# Nanobody substitutions against a Deinococcus monooxygenase

Our target was the antibiotic biosynthesis monooxygenase from Deinococcus psychrotolerans.

Target sequence: MMSTSVFIRHVTQPGERETVHSIWERHMAPNITTNGDHEAYFYCFDDNNQDVIVVYQQYTNAESAASFLQTPAYLAYLQEVEPYLMGPAEVTAASPIWVKKTS

Starting nanobody, numbered sequentially along the chain: QVQLVESGGGSVQAGGSLRLSCAASGQISSFQVVGWFRQAPGKEREGVAALYTVFKVAYYADSVKGRFTVSLDNAKNTVYLQMNSLKPEDTALYYCAASHSLSAIIFDPNSYQYWGQGTQVTVSA

Here is the predicted structure of the unmutated complex.
Amino acid sequence: MMSTSVFIRHVTQPGERETVHSIWERHMAPNITTNGDHEAYFYCFDDNNQDVIVVYQQYTNAESAASFLQTPAYLAYLQEVEPYLMGPAEVTAASPIWVKKTS
Amino acid sequence: QVQLVESGGGSVQAGGSLRLSCAASGQISSFQVVGWFRQAPGKEREGVAALYTVFKVAYYADSVKGRFTVSLDNAKNTVYLQMNSLKPEDTALYYCAASHSLSAIIFDPNSYQYWGQGTQVTVSA
């Protein structure tokens, strides 16, 4: 089956985007690096809104995307970061129907 | 302003089937997680099944795996719990619950902000 794309948009509390980034880097970057089901991961700062983070990630399938949300590391990250966010993330799951090949 | 309303409960003999419905007054697809919980008299509320709506992936408590199935009908704004091969120990008040956040611990009732009133399921030996 095809990979699952996940687009995420977080709004942080005013002035807290670097705080959120630091928490993410401590908890999530190591776990993403070792997770074979993460095919791609782009953690981005919105260039036009200093309190917005956008993330693109790609998983081998929908089950692996859901499974990652149940890991203790992901849950610990979310508990630590929650006070610095302005509510739940906007999340879109999608099917990548065309991908530019890079070699 | 979302309200959840369960229906489909009733009495059935062991081995029978029931389908529970959880209808939402708002867009149920705006929730990231929908869960089914149950509470038997004198017991704590326990998670039975949960669906990540954005991924359409479901998880089940061990006691119901292979017997219960969650599904979502976006057009009817309804989540279903199909319960097959029912046992007397499945007797309980069944609740649907919803969360806007993927941070929900899927079988922890405290992770859910919206709850229905419950529908009774009674399974006779």
């Amino acid at each position: 089956m095809m990979s699952t794309s996940v687009f995420i948009r977080h709004v942080t509390q005013p002035g807290e985007r670097e705080t959120v980034h630091s928490i993410w880097e401590r908890h999530m970057a190591p776990n993403i690096t070792t997770n074979g089901d993460h095919e791609a991961y782009f953690y981005c700062f919105d260039d036009n809104n200093q309190d917005v983070i956008v993330v693109y990630q790609q998983y081998t399938n929908a089950e692996s995307a859901a499974s990652f949300l149940q890991t203790p590391a992901y849950l610990a990250y979310l508990q630590e970061v929650e006070p610095y966010l302005m509510g739940p993330a906007e999340v879109t799951a999608a099917s990548p129907i065309w991908v530019k090949k890079t070699s | 302003q979302v309200q959840l309303v369960e229906s489909g409960g009733g009495s059935v003999q062991a081995g029978g089937s029931l389908r529970l419905s959880c209808a939402a007054s708002g867009q149920i697809s705006s929730f990231q997680v929908v869960g089914w919980f149950r509470q038997a008299p004198g017991k704590e509320r326990e998670g039975v099944a949960a669906l990540y709506t954005v991924f359409k992936v479901a998880y089940y408590a061990d006691s119901v795996k292979g017997r219960f199935t969650v599904s979502l009908d976006n057009a009817k704004n309804t989540v279903y719990l199909q319960m097959n091969s029912l046992k007397p120990e499945d007797t309980a008040l069944y609740y649907c619950a919803a969360s806007h956040s993927l941070s929900a611990i899927i079988f922890d009732p405290n992770s859910y902000q919206y709850w229905g009133q419950g529908t009774q399921v009674t399974v006779s030996a």

Every structure and binding outcome here came from a prediction model, and none was measured.

## I106Y

For our first candidate, I106Y in CDR3, the model predicted severely impaired binding. The binder's I106 had only grazed Q70, on a target helix, and the bulkier tyrosine found no lasting partner. Elsewhere, hydrogen bonds to Q70 appeared, while the binder's V54 and Y59 lost packing. The starting design remained the baseline.

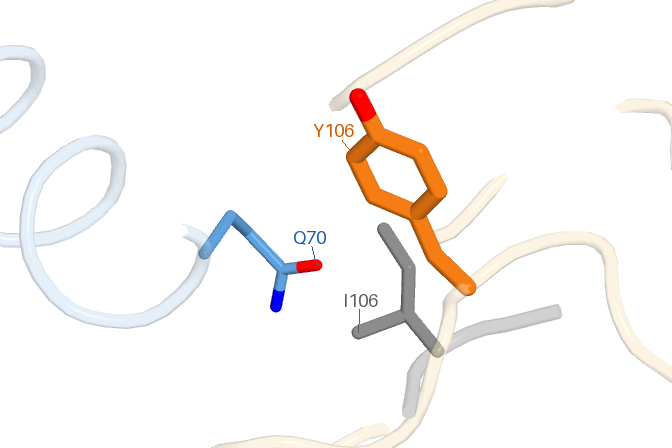
I106Y beside target Q70, with the old side chain gray, the new one orange and the target blue. Throughout, dashed lines are the polar contacts of just the one model drawn; the description keeps to bonds found in a majority of the models.

## Q32Y + I105F

With Q32Y + I105F, engagement of the target was expected to strengthen. In CDR1, Q32 had hydrogen-bonded to the backbone of target A89; tyrosine bonded instead to the backbone of V91, on a strand, and lay against that residue. In CDR3, phenylalanine turned a glancing contact with target L75 into real packing. Either could have helped, and both entered the baseline.

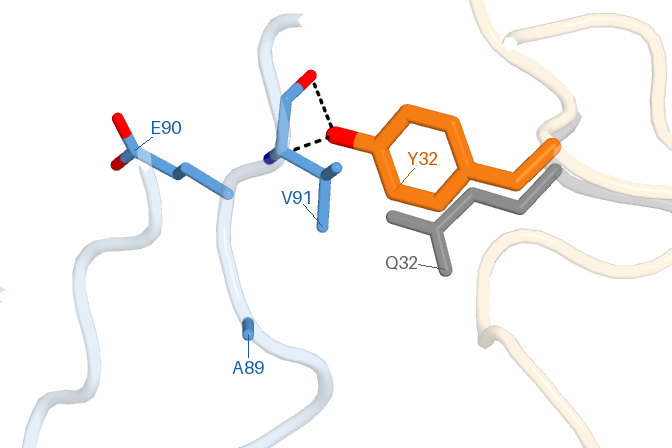
Q32Y with target A89, E90 and V91.

## Y59S

Compared with that baseline, Y59S was predicted to reduce affinity. This CDR2 tyrosine had rested against A66 and Q70 on the target helix and hydrogen-bonded to the backbone of S67. Serine kept a hydroxyl but apparently lacked the reach, holding none of those contacts. Y59 stayed.

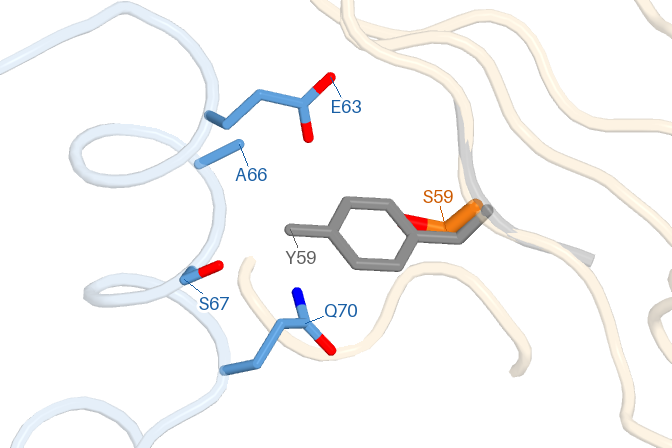
Y59S with target A66, S67 and Q70.

## H100A

Following H100A in CDR3, the modelled complex showed essentially unchanged binding. Histidine and alanine both just brushed P88 in a target loop, which suggested that the ring contributed little. With no gain, the baseline kept H100.

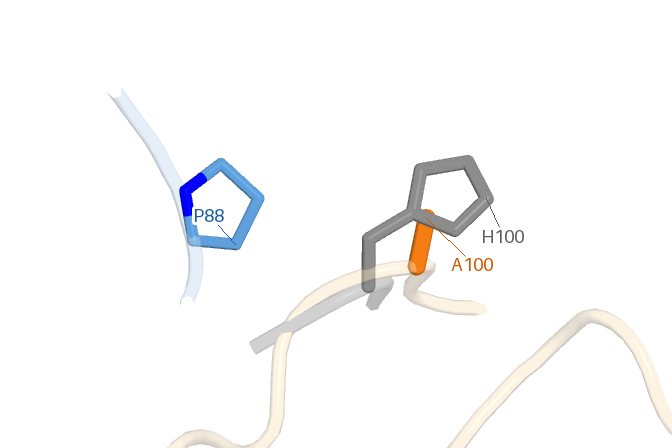
H100A beside target P88.

## Y32D + F55R

With Y32D + F55R, the predicted association deteriorated sharply. The model could not place the binder reliably, so we had no new contacts to read. Y32 had engaged target V91, and F55, in CDR2, had covered target V6, A65, A66 and A93. Charges probably suited these nonpolar surfaces poorly, though we could not divide the blame. Neither was kept.

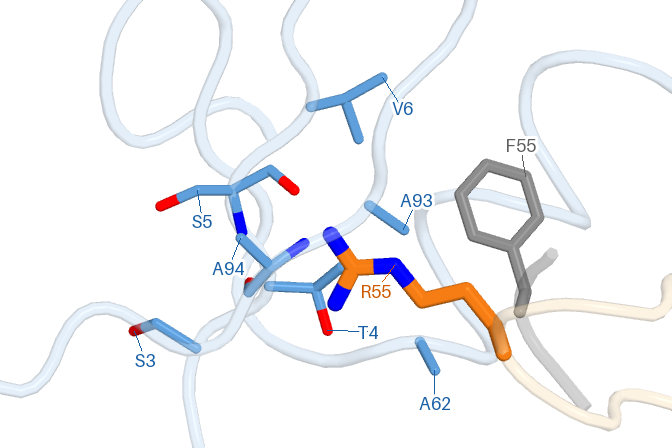
F55R laid onto the earlier design's pose, with target residues including V6, A62 and A93.

## F105L

For F105L, the model reported improved binding. Leucine sat against target L75, as phenylalanine had, and the backbone of the binder's L102 gained a hydrogen bond to target Y74. Perhaps the smaller side chain let CDR3 settle more comfortably. L105 joined the baseline.

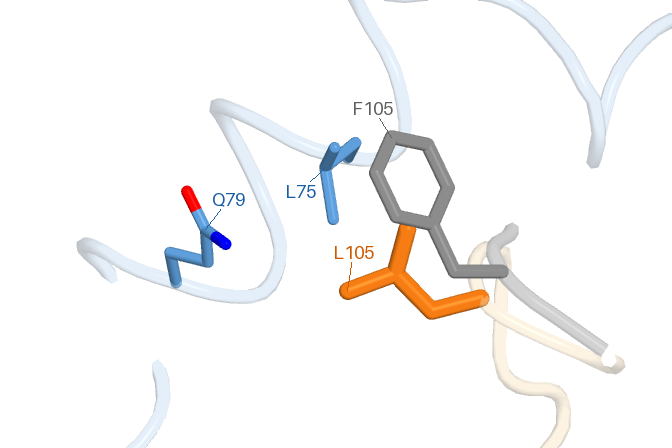
F105L with target L75 and Q79.

## Y59V

When the binder took on Y59V, its predicted engagement was greatly weakened. Valine still met target Q70 but lost A66 and the bond to the S67 backbone. The hydrogen bonds to Q70 from the binder's Y52 and A104 backbone also vanished, so the tyrosine may have been supporting its neighbors. We kept it.

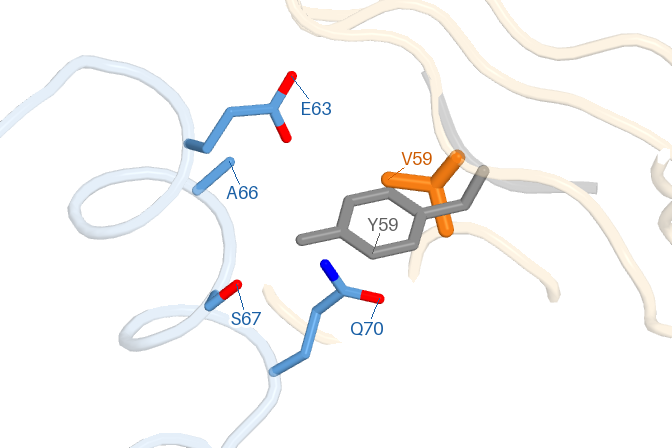
Y59V with target A66, S67 and Q70.

## V54T

V54T, in CDR2, was predicted to lower affinity relative to the baseline. Valine and threonine are similar in shape, and each only skimmed target A93. The contacts did not explain the loss, and V54 remained.

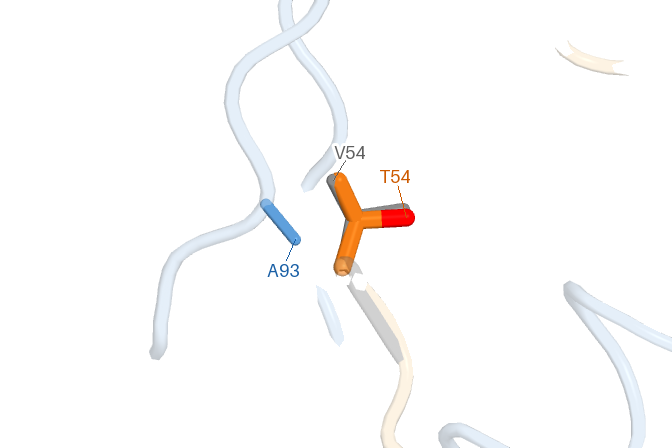
V54T beside target A93.

## Y32Q + Y52F

After Y32Q + Y52F, the computed complex showed much poorer binding. Glutamine still touched target V91, but its hydrogen bond went back to the A89 backbone. In CDR2, phenylalanine preserved Y52's packing against target A66 and L69, yet without a hydroxyl it could only lean on Q70. The binder's A104 lost its bond to Q70 too. Either substitution could have been responsible, and both were dropped.

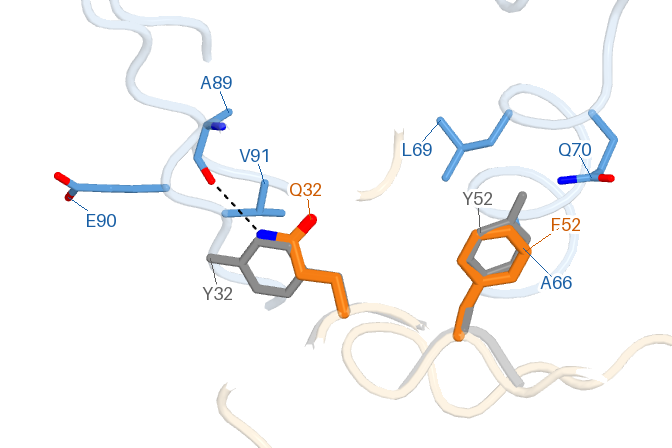
Y32Q + Y52F with target A66, L69, Q70, A89 and V91.

## Y32A + F55D

With Y32A + F55D, the association fell away badly in the prediction, leaving no trustworthy arrangement of the two proteins. Alanine removed the ring that had met target V91, while aspartate brought a charge to the position facing target V6, L69 and nearby alanines. Both were plausible liabilities, and the baseline stood.

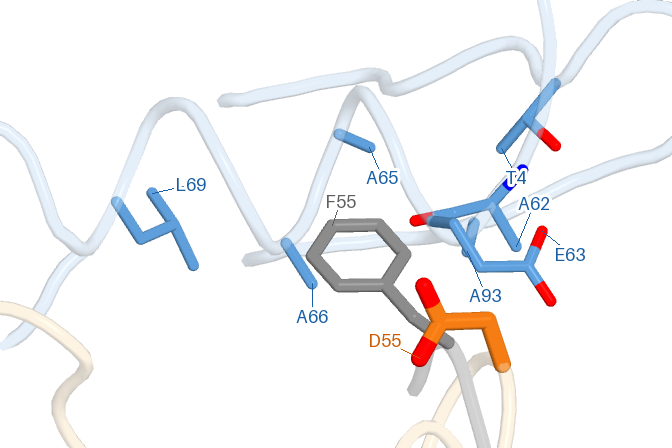
F55D laid onto the earlier design's pose, with target residues including A65, A66, L69 and A93.

## Y52F + L102F

The model's verdict on Y52F + L102F was heavily impaired binding. Position 52 again lost its hydrogen bond to target Q70. In CDR3, L102 had bridged target L69 and V91; phenylalanine kept L69 but gave up V91, and packed against Y74 in place of the backbone bond to it. The binder's Y32 and Y59 also switched hydrogen-bond partners, suggesting a shifted fit that we could not assign to one substitution. Neither went forward.

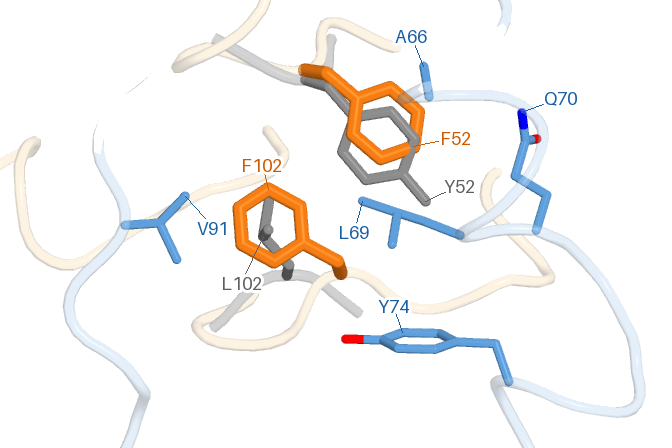
Y52F + L102F with target L69, Q70, Y74 and V91.

## Y52R

Given Y52R, the binder was expected to engage the target far less well, and the model found no dependable way to seat it. Arginine can donate hydrogen bonds, but its flexible, charged side chain was probably a poor replacement for a ring lying on target A66 and L69. Y52 stayed.

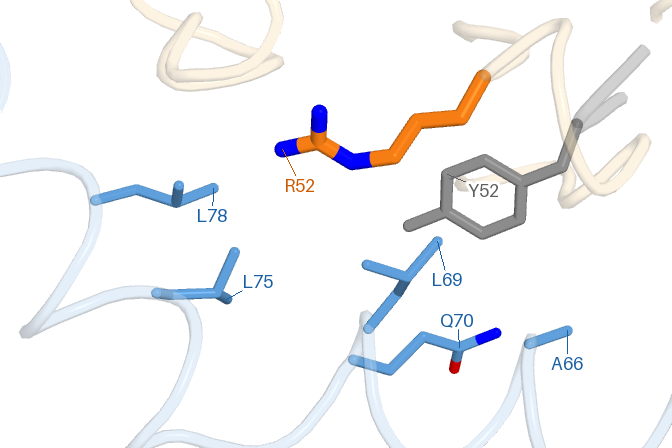
Y52R with target A66, L69 and Q70.

## Y59A

Against the baseline, Y59A was predicted to cut affinity steeply. Alanine held none of the tyrosine's contacts with target A66, S67 and Q70, and the CDR3 backbone lost its bonds to target Y74 and Q70. As with serine and valine, a short side chain seemed unable to do this job, so Y59 remained.

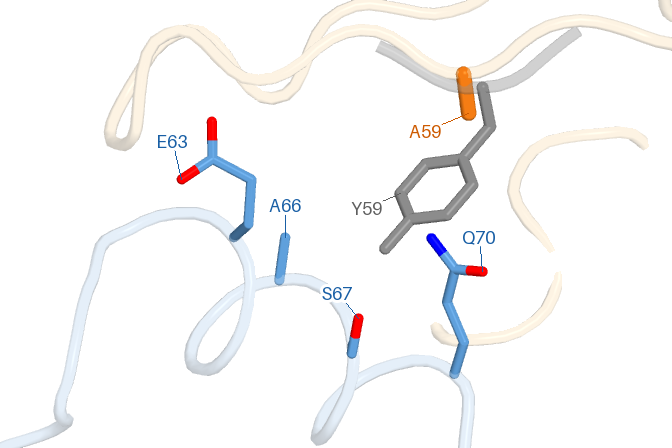
Y59A with target A66, S67 and Q70.

## F55M

Following F55M, the modelled complex showed weaker binding. Methionine retained target A66 and L69 but let go of V6, A65 and A93. Being hydrophobic was apparently not enough; a broad ring seemed necessary to span helix and strands. We kept F55.

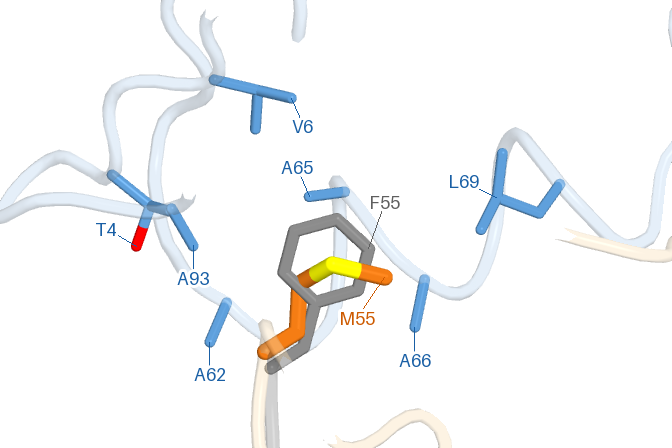
F55M with target V6, A65, A66, L69 and A93.

## S101G

With S101G in CDR3, the predicted association improved. Serine and glycine both made only marginal contact with target P88, so the contacts offered no explanation. Glycine may have allowed the loop a more favorable backbone shape. G101 entered the baseline.

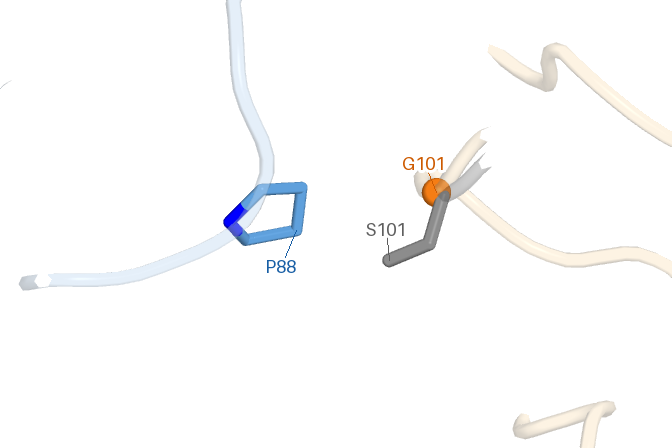
S101G beside target P88.

## F55Y + I106L

For F55Y + I106L, the model returned roughly unaltered binding. Tyrosine covered target T4, V6, A65, A66 and A93, as phenylalanine did in this baseline, though it lost L69. Leucine, like isoleucine, scarcely reached target Q70. This conservative pair seemed tolerated but was not adopted.

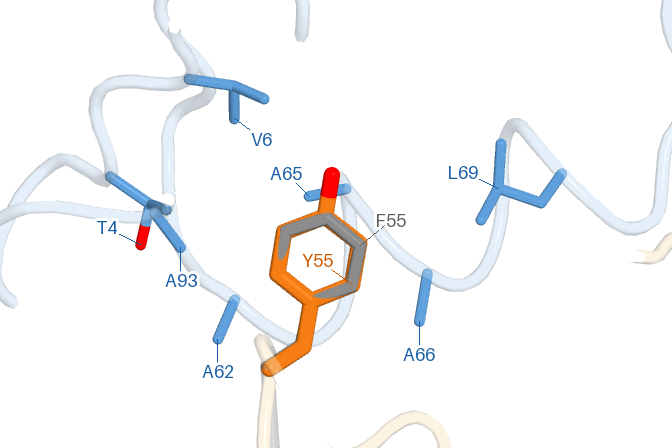
F55Y with target residues including T4, V6, A66, L69 and A93.

## Y52I

Once the binder carried Y52I, its expected engagement was much reduced. Isoleucine maintained packing against target A66 and L69 but could not hydrogen-bond to Q70. Together with the earlier candidates, this suggested a need for tyrosine's combination of ring and hydroxyl. The baseline held.

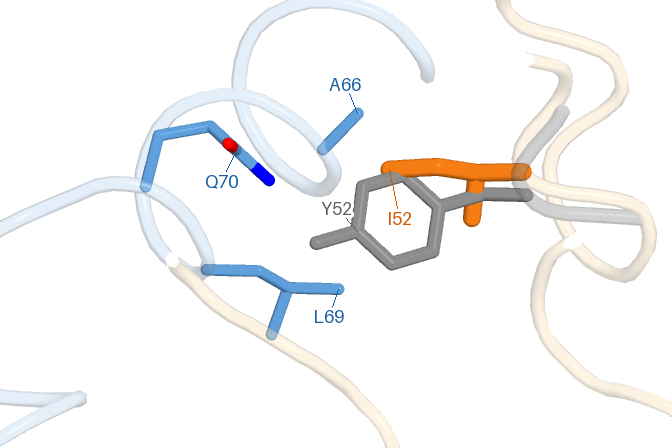
Y52I with target A66, L69 and Q70.

## V57L + L105F

V57L + L105F was predicted to leave affinity far below the baseline's. In CDR2, V57 had nestled against target A62, E63 and A66, and the longer leucine lost A66. F105 still met target L75, but the binder's Y59 and A104 lost their packing and hydrogen bond, respectively, with Q70. Phenylalanine had already fared worse than leucine at 105, so we could not isolate the cost of V57L. Both were left out.

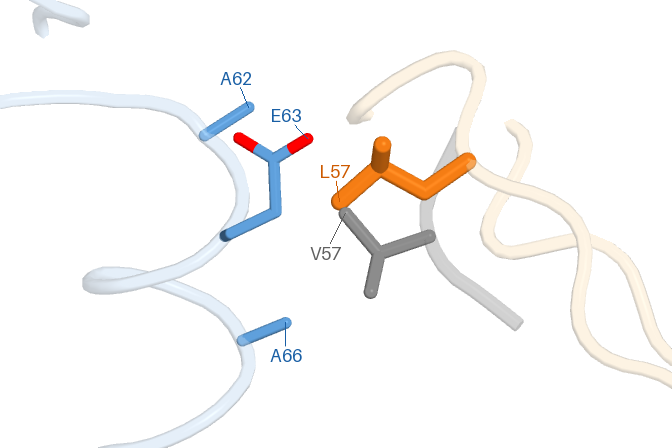
V57L with target A62, E63 and A66.

## The resulting design

The best design carried Q32Y, S101G and I105L, the last by way of phenylalanine. It had a confidently modelled interface and was predicted to bind far better than the starting nanobody.

Its sequence: QVQLVESGGGSVQAGGSLRLSCAASGQISSFYVVGWFRQAPGKEREGVAALYTVFKVAYYADSVKGRFTVSLDNAKNTVYLQMNSLKPEDTALYYCAASHGLSALIFDPNSYQYWGQGTQVTVSA

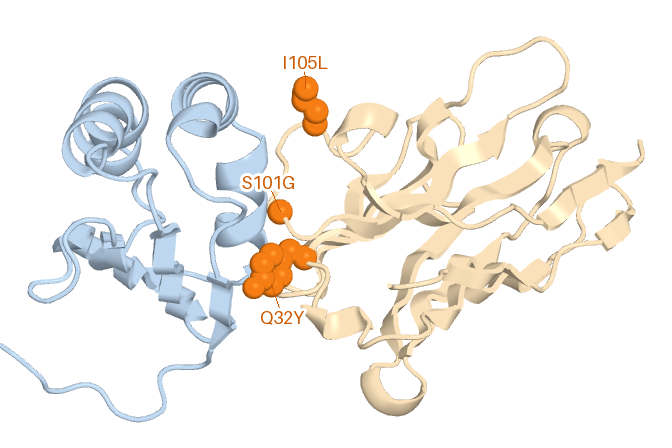
The whole final complex, with the target pale blue, the binder pale orange and side chains that differ from the start as orange spheres.

## What this target asked of a binder

The predictions favored aromatic CDR2 side chains along the target helix around A66. Binder positions 52 and 59 did best with tyrosine, which combined packing with hydrogen bonds to target Q70 and the S67 backbone, respectively. Position 55 favored a ring spanning that helix and the strands, with valines retained nearby at 54 and 57.

In CDR1, the favored design set Y32 against target V91, although that residue was never tested alone. In CDR3, it used leucines at 102 and 105 to meet target L69, V91 and L75, glycine at 101, and backbone bonds to target Q70 and Y74. Binder position 100 tolerated alanine.

The predictions argued against shortening Y59, replacing Y52, or putting methionine at 55, threonine at 54 or tyrosine at 106. They also disfavored every candidate that brought a charge to position 52 or 55, where the target offered a largely nonpolar surface.